# Tuning a minibinder against a photolyase/cryptochrome domain

The target is a photolyase/cryptochrome alpha/beta domain-containing protein from Euteleostomi, and the binder is a helical design of 78 residues.

Target sequence: MVVNTIHWFRKGLRLHDNPSLKESIQGADTVRCVYILDPWFAGSSNVGISRWRFLLQCLEDLDASLRKLNSRLFVIRGQPTDVFPRLFKEWSIKRLSYEYDSEPFGKERDAAIRKLASEAGVEVVVRISHTLYDLDKIIELNGGQSPLTYKRFQTLISRMEAVETPVESITAEVMGKCTTPVFDDHDDKFGVPSLEELGKWGHFCCVC

Starting binder: GSASLSEQEQIEFLEAQLYLRRADYYYEHDRDDPEVMRLARRYARRGLEKLEGFSPEVLEIFEYDEVRDHFVFRFNLR

Here is the predicted structure of the unmutated complex.
């Protein structure tokens, strides 16, 4: 059986210390790393140009790191609930992985995606690694509220189970026989957009 | 009146602290690896920038200046 996988990047744009990505690659024939740019998010946020520039820089760095593994980042415009059913079918996906997201909106989004994956017969692999510690548990330990001082925060995490040492970066050895299908039109279809292109997608982000 | 953050603000405030903790975590375990230290520096800067979006009252309670000085010094930020 051919095992085609997607690793869905959201906040943790890195190959280092990413156990869900490492697990997704294990026993897989292909892996495609996907970042989804939601046009509504890009246009509806009152986020300054420096935060957008930072995001695009992170995506370019991630793509550069993936190229060293003969892979590429797939940047896709759309909403996750529209994009994933199409990708699951088009790419014959058997496994979807991502880092756990503790934000309420992220939880709702991820629950919807998990349902769509289940309906498509796609295994979901999720690990808590973006926040290092379980953010929901920290709030619970602090009586339902975020700690207001860094000292209190440090006290709370000292009571939690020790975090294992960072998982090493994905190397060529970890990739093994796992490959990424990349075609000549990759940059046209899936390339990291320029800041100017990103502004046009959202209709609200006018580049100065 | 800064004692009460909205639910969303509390999550963002804690997430910023977790970014800072991750920077120190990478420093503690992999400080001799230049690529990991570049990531650690990115997390430290990201955490500090996120905290700077909160009100002066919140930042005073947090003792932000002392926290910032630790990360600026350890990670040679700016």
């Amino acid at each position: 059986m051919v095992v085609n996988t997607i690793h869905w990047f959201r906040k943790g744009l890195r190959l280092h210390d990413n156990p869900s990505l490492k697990e997704s690659i294990q026993g897989a024939d292909t892996v495609r790393c996907v970042y989804i740019l939601d046009p509504w998010f890009a246009g509806s946020s009152n986020v300054g140009i420096s935060r957008w520039r930072f995001l695009l820089q992170c995506l370019e760095d991630l793509d550069a790191s993936l190229r060293k593994l003969n892979s590429r980042l797939f940047v896709i415009r759309g909403q996750p609930t529209d994009v994933f059913p199409r990708l699951f079918k088009e790419w014959s996906i058997k496994r979807l992985s991502y880092e756990y997201d503790s934000e309420p909106f992220g939880k709702e989004r991820d629950a919807a995606i998990r349902k769509l994956a289940s309906e498509a017969g796609v295994e979901v692999v999720v690990r808590i690694s973006h926040t290092l510690y379980d953010l929901d548990k920290i709030i619970e330990l602090n009586g339902g509220q975020s700690p207001l001082t860094y000292k209190r925060f440090q006290t709370l995490i000292s009571r939690m189970e020790a975090v294992e040492t960072p998982v090493e970066s994905i190397t060529a050895e970890v990739m093994g026989k796992c490959t990424t299908p990349v075609f000549d039109d990759h940059d046209d279809k899936f390339g990291v957009p320029s800041l100017e292109e990103l502004g046009k997608w959202g209709h609200f982000c006018c580049v100065c | 009146g800064s004692a009460s953050l909205s639910e969303q603000e509390q999550i963002e405030f804690l997430e910023a602290q977790l970014y800072l903790r991750r920077a120190d975590y990478y420093y503690e375990h992999d400080r001799d690896d230049p690529e990991v230290m570049r990531l650690a520096r990115r997390y430290a800067r990201r955490g500090l920038e996120k905290l700077e979006g909160f009100s002066p009252e919140v930042l005073e309670i947090f003792e932000y200046d002392e926290v910032r000085d630790h990360f600026v010094f350890r990670f040679n930020l700016r």

The binder's first helix lies along target residues H130 to L135 and Q145 to I157, with its L14 and L18 against hydrophobic side chains. Its second helix meets target R14, H16, F54 and D61, while binder F62 and F71 rest against target Y150.

All structures and outcomes here come from a model's predictions, with no laboratory measurement. Each trial mutates the incumbent, the best binder so far, and is compared with it.

## Trial 1: E15S

E15S ranks about level with the starting design. In helix 1, the glutamate forms a salt bridge with target K11 and a hydrogen bond with H130, but sits near the like-charged E103. Serine only grazes target L135. Losing attraction and repulsion together may even out.

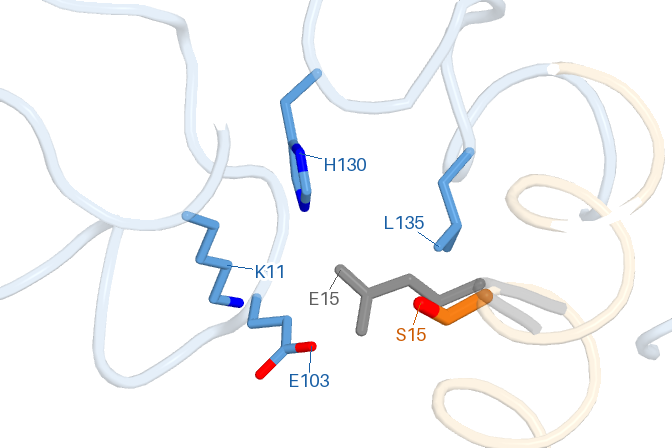
E15S near target K11, E103, H130 and L135, with the old side chain gray, the new one orange and the target's residues blue. The close-ups each come from a single predicted structure, whose polar contacts are dashed; only those that persist from model to model count as bonds in the text.

## Trial 2: I61F

The predicted effect of I61F is neutral. The helix 3 isoleucine scarcely reaches target L148 and T149, whereas the larger phenylalanine rests against both. The added contact brings no advantage, and the incumbent stays.

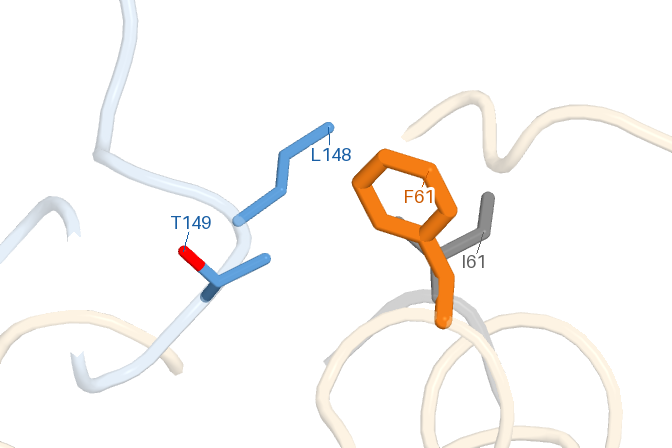
I61F beside target L148 and T149.

## Trial 3: Q8M

With Q8M, the ranking holds steady. Near the start of helix 1, glutamine brushes target E103 and P104, while methionine settles against F105. This hydrophobic pairing is chemically reasonable, but perhaps too peripheral to matter.

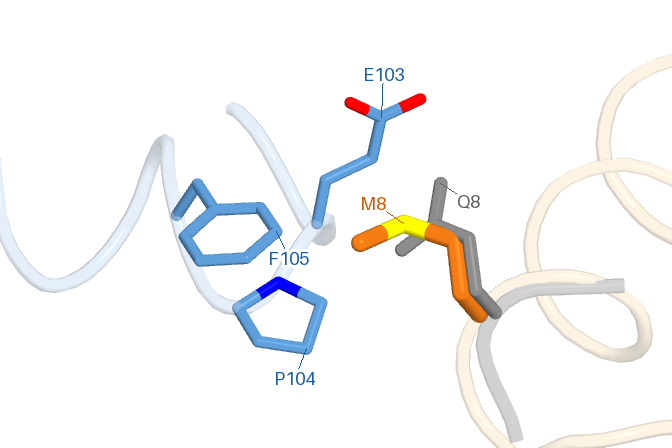
Q8M with target E103, P104 and F105.

## Trial 4: L14S/E15Q

L14S/E15Q performs much like the incumbent in silico. Binder L14 nestles among target L135, I138, I139, P147 and F153. Serine keeps only L135 from that group, but hydrogen-bonds to S146. Glutamine at 15 trades the glutamate's polar contacts for contact with target L135. The leucine appears less essential than its surroundings suggest.

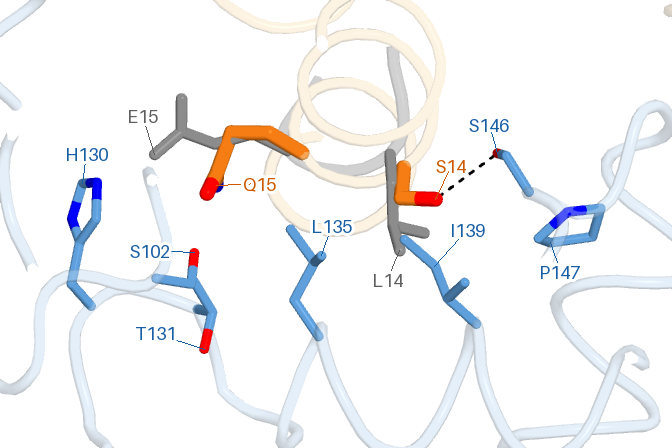
L14S/E15Q amid target H130, L135, I139, S146 and P147.

## Trial 5: Q8N/R38Y

Q8N/R38Y yields no predicted gain or loss. Asparagine at 8 stays at the fringe, near target P104. In helix 2, tyrosine replaces the arginine's salt bridge to target D61 with a hydrogen bond, so a neutral donor may serve here.

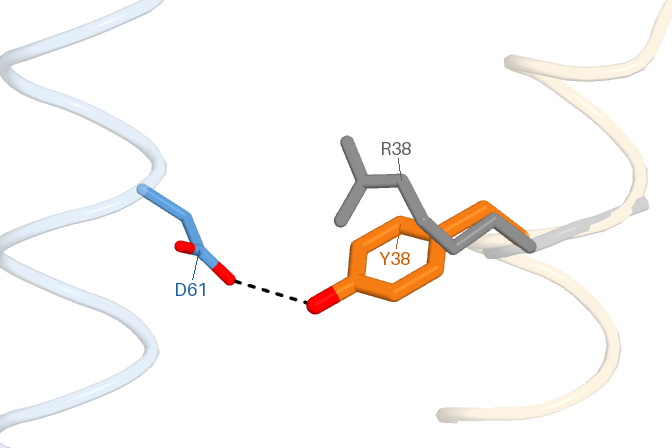
R38Y facing target D61.

## Trial 6: I11N/Q17Y

By the model, I11N/Q17Y is about as likely to bind as the incumbent. Asparagine gives up the isoleucine's contacts with target E103, P104 and L135. At 17, tyrosine exchanges a hydrogen bond to the backbone of target P147 for bonds to those of L148 and Y150, and lies more broadly along that segment. The two changes could offset each other, or both matter little.

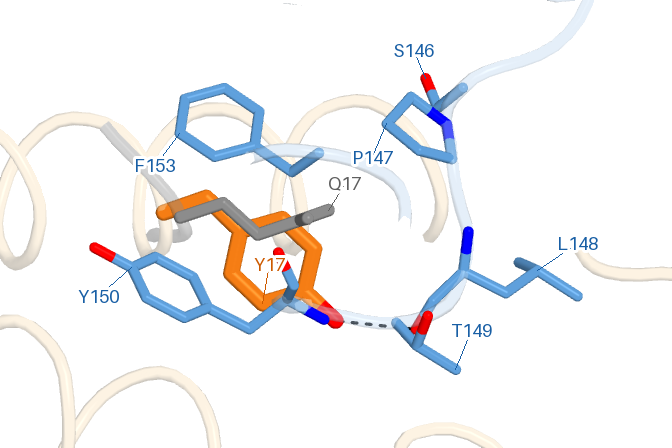
Q17Y along target P147, L148, T149, Y150 and F153.

## Trial 7: Q17T

Q17T ranks no higher or lower. The shorter threonine still touches target Y150 and F153 but loses the hydrogen bond to the P147 backbone. That bond therefore seems dispensable.

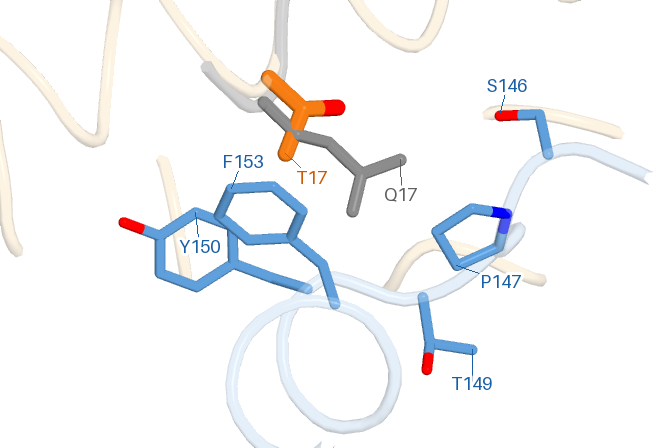
Q17T near target P147, Y150 and F153.

## Trial 8: Q10N/I61V

The predicted effect of Q10N/I61V is negligible. Asparagine, an amide like the glutamine it replaces, keeps the contact with target Q145 and a hydrogen bond to the S146 backbone. Valine at 61 remains as marginal to the interface as isoleucine.

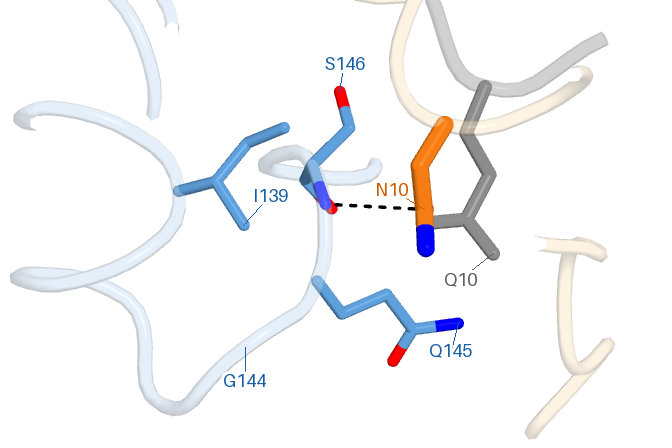
Q10N next to target G144, Q145 and S146.

## Trial 9: I11L/I61V

I11L/I61V matches the incumbent in silico. Leucine leaves the isoleucine's place against target E103, P104 and L135 and only skims I139, while valine again hardly reaches the target. Those contacts at position 11 appear to contribute little.

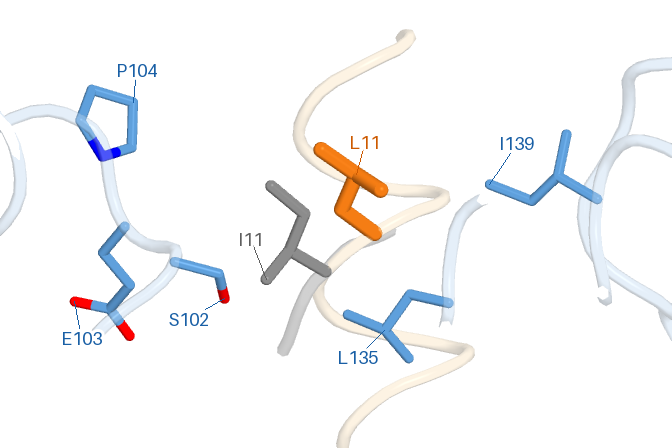
I11L among target E103, P104, L135 and I139.

## Trial 10: Q10L/Y43I

Q10L/Y43I brings a large predicted loss. Leucine touches target S146, but its side chain cannot hydrogen-bond as glutamine does. In helix 2, isoleucine gives up both the tyrosine's hydrogen bond and its close fit with target R14. Binder Y19 and R22 also lose hydrogen bonds to target H130. Either mutation could be responsible, and neither is kept.

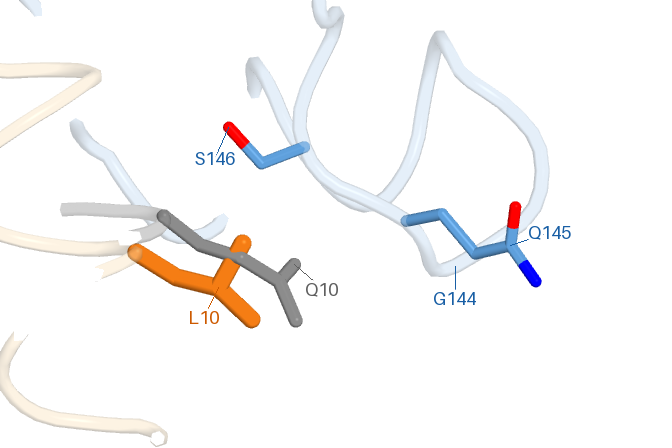
Q10L beside target G144, Q145 and S146.

## Trial 11: L14A/G53E

L14A/G53E outperforms the starting design in silico and becomes the incumbent. Alanine retains only target L135 from the leucine's hydrophobic partners, and its backbone hydrogen-bonds to S146. In helix 2, glutamate replaces a glycine that has no steady contact and forms a salt bridge with target R51.

The smaller residue may let helix 1 settle differently, while the charge pair may secure helix 2. Because the mutations arrive together, neither can take the credit alone.

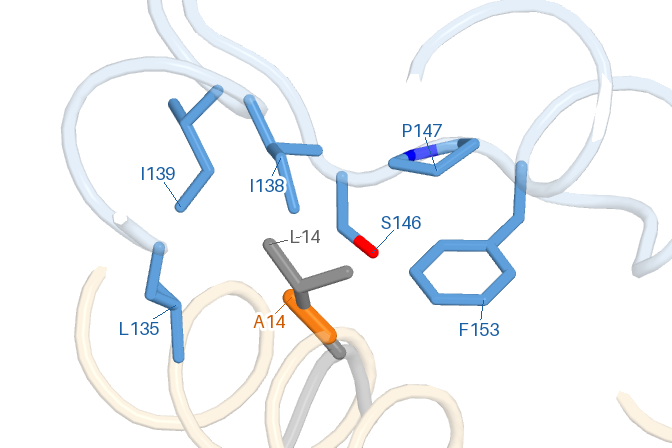
L14A with target L135, I138, I139, S146, P147 and F153.

## Trial 12: Q17M

Against the new incumbent, Q17M ranks about the same. Methionine lies against target P147, Y150 and F153 without the glutamine's hydrogen bond. As with threonine, a side chain that keeps touching the aromatic rings seems sufficient.

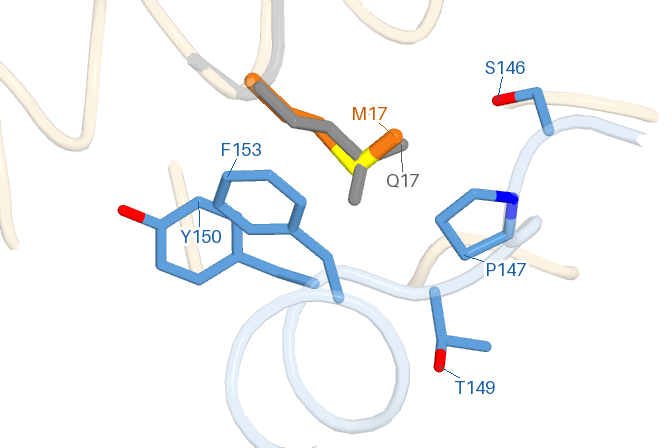
Q17M against target P147, Y150 and F153.

## Trial 13: L18D

L18D gives a predicted gain and joins L14A/G53E in the incumbent. In the middle of helix 1, leucine contacts target T131, Y133, L135, I138 and F153. Aspartate sits against T131, L132 and L135, and hydrogen-bonds to the backbone of L132 and Y133.

A short carboxylate is well suited to accepting hydrogen bonds from a loop's backbone NH groups. That anchoring plausibly outweighs the lost hydrophobic contact: a site lined with nonpolar side chains can still offer polar main-chain partners.

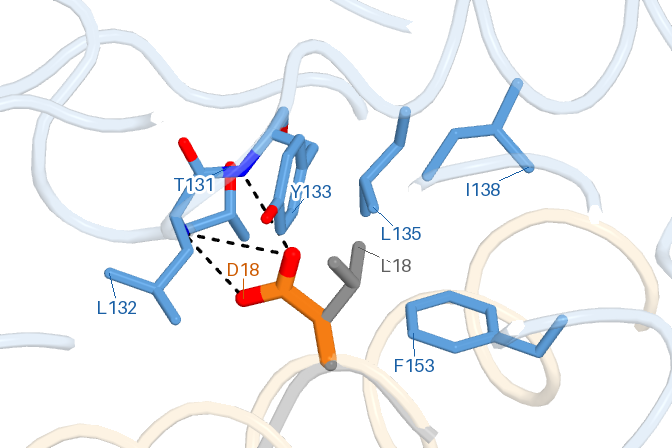
L18D at target T131, L132, Y133, L135, I138 and F153.

## Trial 14: Q17E/D18L

Q17E/D18L underperforms in silico, so the incumbent stands. Restoring leucine recovers contact with target I138 and F153 but removes the hydrogen bonds to the L132 and Y133 backbone. Glutamate at 17 stays against target Y150 and F153 without bonding to P147. Undoing L18D is a likely cause, although the new charge at 17 may contribute.

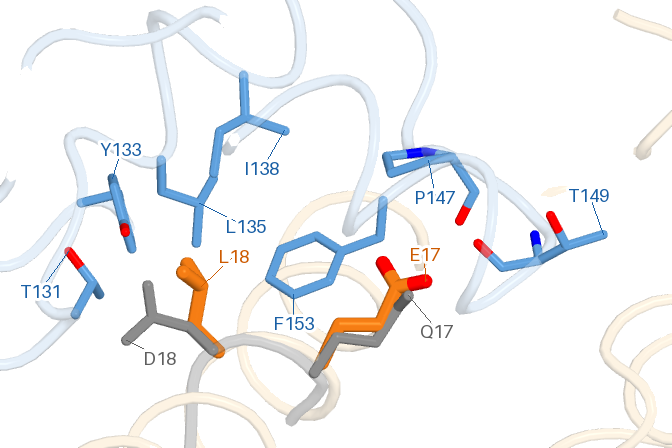
Q17E/D18L near target T131, Y133, L135, P147 and F153.

## Trial 15: Q10Y/I11N

Q10Y/I11N makes the design less likely to bind, by the model, and is dropped. Tyrosine leans on target S146 and P147 but lacks the glutamine's hydrogen bond to the S146 backbone. Asparagine loses the isoleucine's contacts with target S102, E103 and I139. The binder also repositions, bringing its E12 and E15 into salt bridges with target R51.

Since I11N is tolerated in trial 6, suspicion falls on the bulky tyrosine, though the differing backgrounds leave this uncertain.

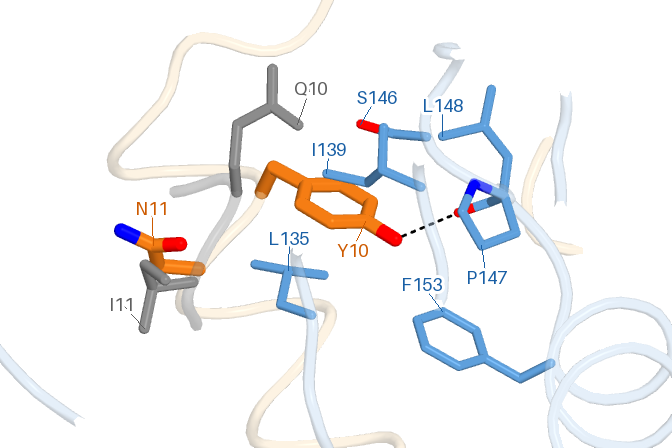
Q10Y/I11N near target L135, I139, S146 and P147, with the old binder laid onto the new pose.

## Trial 16: F13L

F13L leaves the ranking essentially unchanged. This helix 1 position touches target S146 and L148 with either side chain, suggesting that a hydrophobic residue suffices and the ring is optional.

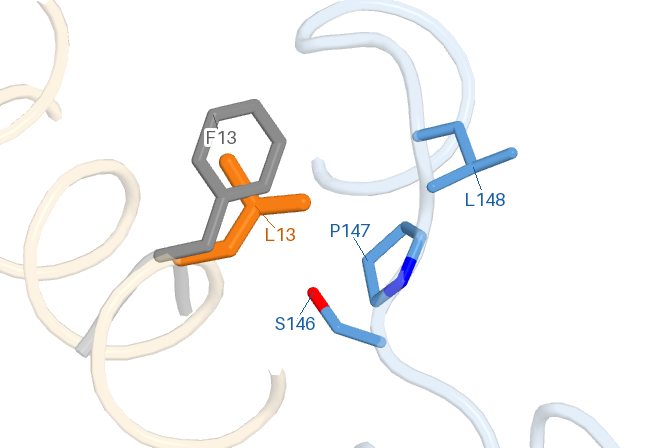
F13L alongside target S146, P147 and L148.

## Trial 17: Y43F

For Y43F, the predicted effect is close to nil. Phenylalanine loses the hydrogen bond to target R14 but keeps its ring against the arginine. The hydroxyl thus seems expendable. The loss in trial 10 may instead reflect removal of the ring, the change at position 10, or both.

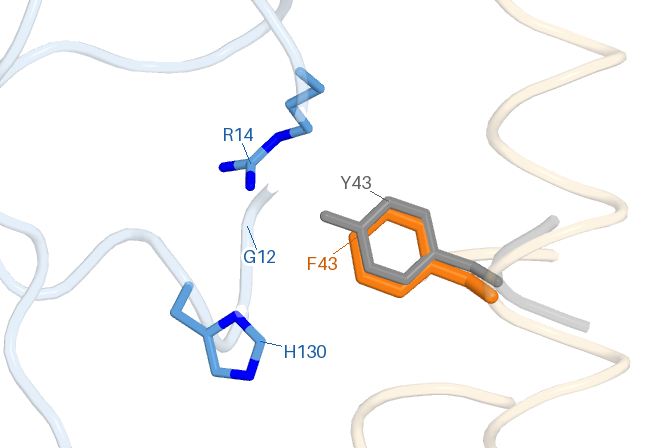
Y43F near target G12, R14 and H130.

## Trial 18: R21K

R21K performs on a par with the incumbent in silico. In helix 1, lysine preserves the arginine's contact with target F153 and I157, along with the backbone hydrogen bond to Y150. Both residues have long aliphatic stems, which probably suit this hydrophobic surface equally well.

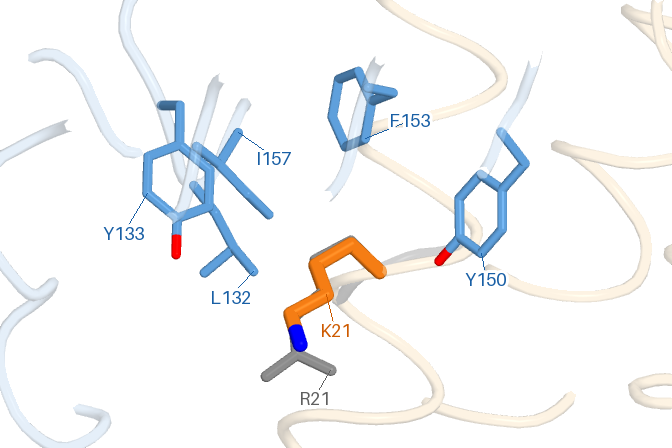
R21K with target Y150, F153 and I157.

## The resulting design

The best design carries L14A/L18D/G53E. It ranks far higher than the start, and its interface is predicted with confidence.

Final binder: GSASLSEQEQIEFAEAQDYLRRADYYYEHDRDDPEVMRLARRYARRGLEKLEEFSPEVLEIFEYDEVRDHFVFRFNLR

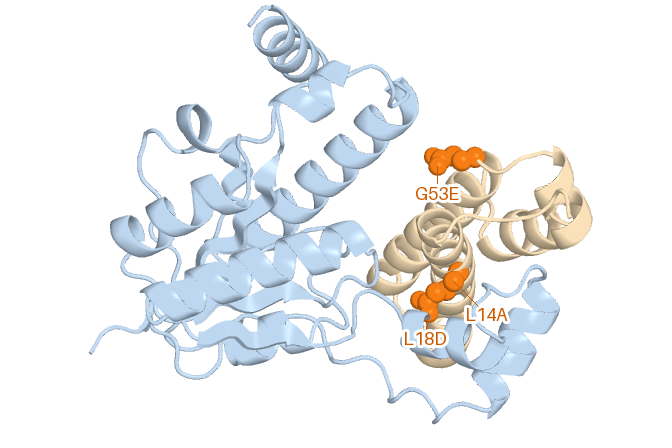
The whole final complex, with the target pale blue, the binder pale orange and the side chains that differ from the start as orange spheres.

## What this target wants from a binder

Most clearly, the predictions favor aspartate over leucine at binder position 18, where it can hydrogen-bond to the backbone of target L132 and Y133. They also favor a small alanine at 14 together with a glutamate at 53 facing target R51, supported only as a pair.

The model accepts an amide side chain at binder position 10, bonding to target S146, and an aromatic ring at 43, against target R14. Designs with leucine or tyrosine at 10, or isoleucine at 43, rank lower. These are best avoided, though each is tested only alongside another mutation.

Binder R22, Y25, Y26 and R42 also carry much of the modelled interface. The arginines pair with target D17 and D61, and the tyrosines cover the area around target P166, but none is varied here.

A hydrophobic residue at binder position 13 and a long side chain at 21 appear sufficient, while 8, 15, 17 and 61 tolerate several choices. Extra hydrophobic contact at 8 or 61 earns nothing in these predictions, which instead favor well-placed polar partners for the target's loop backbone.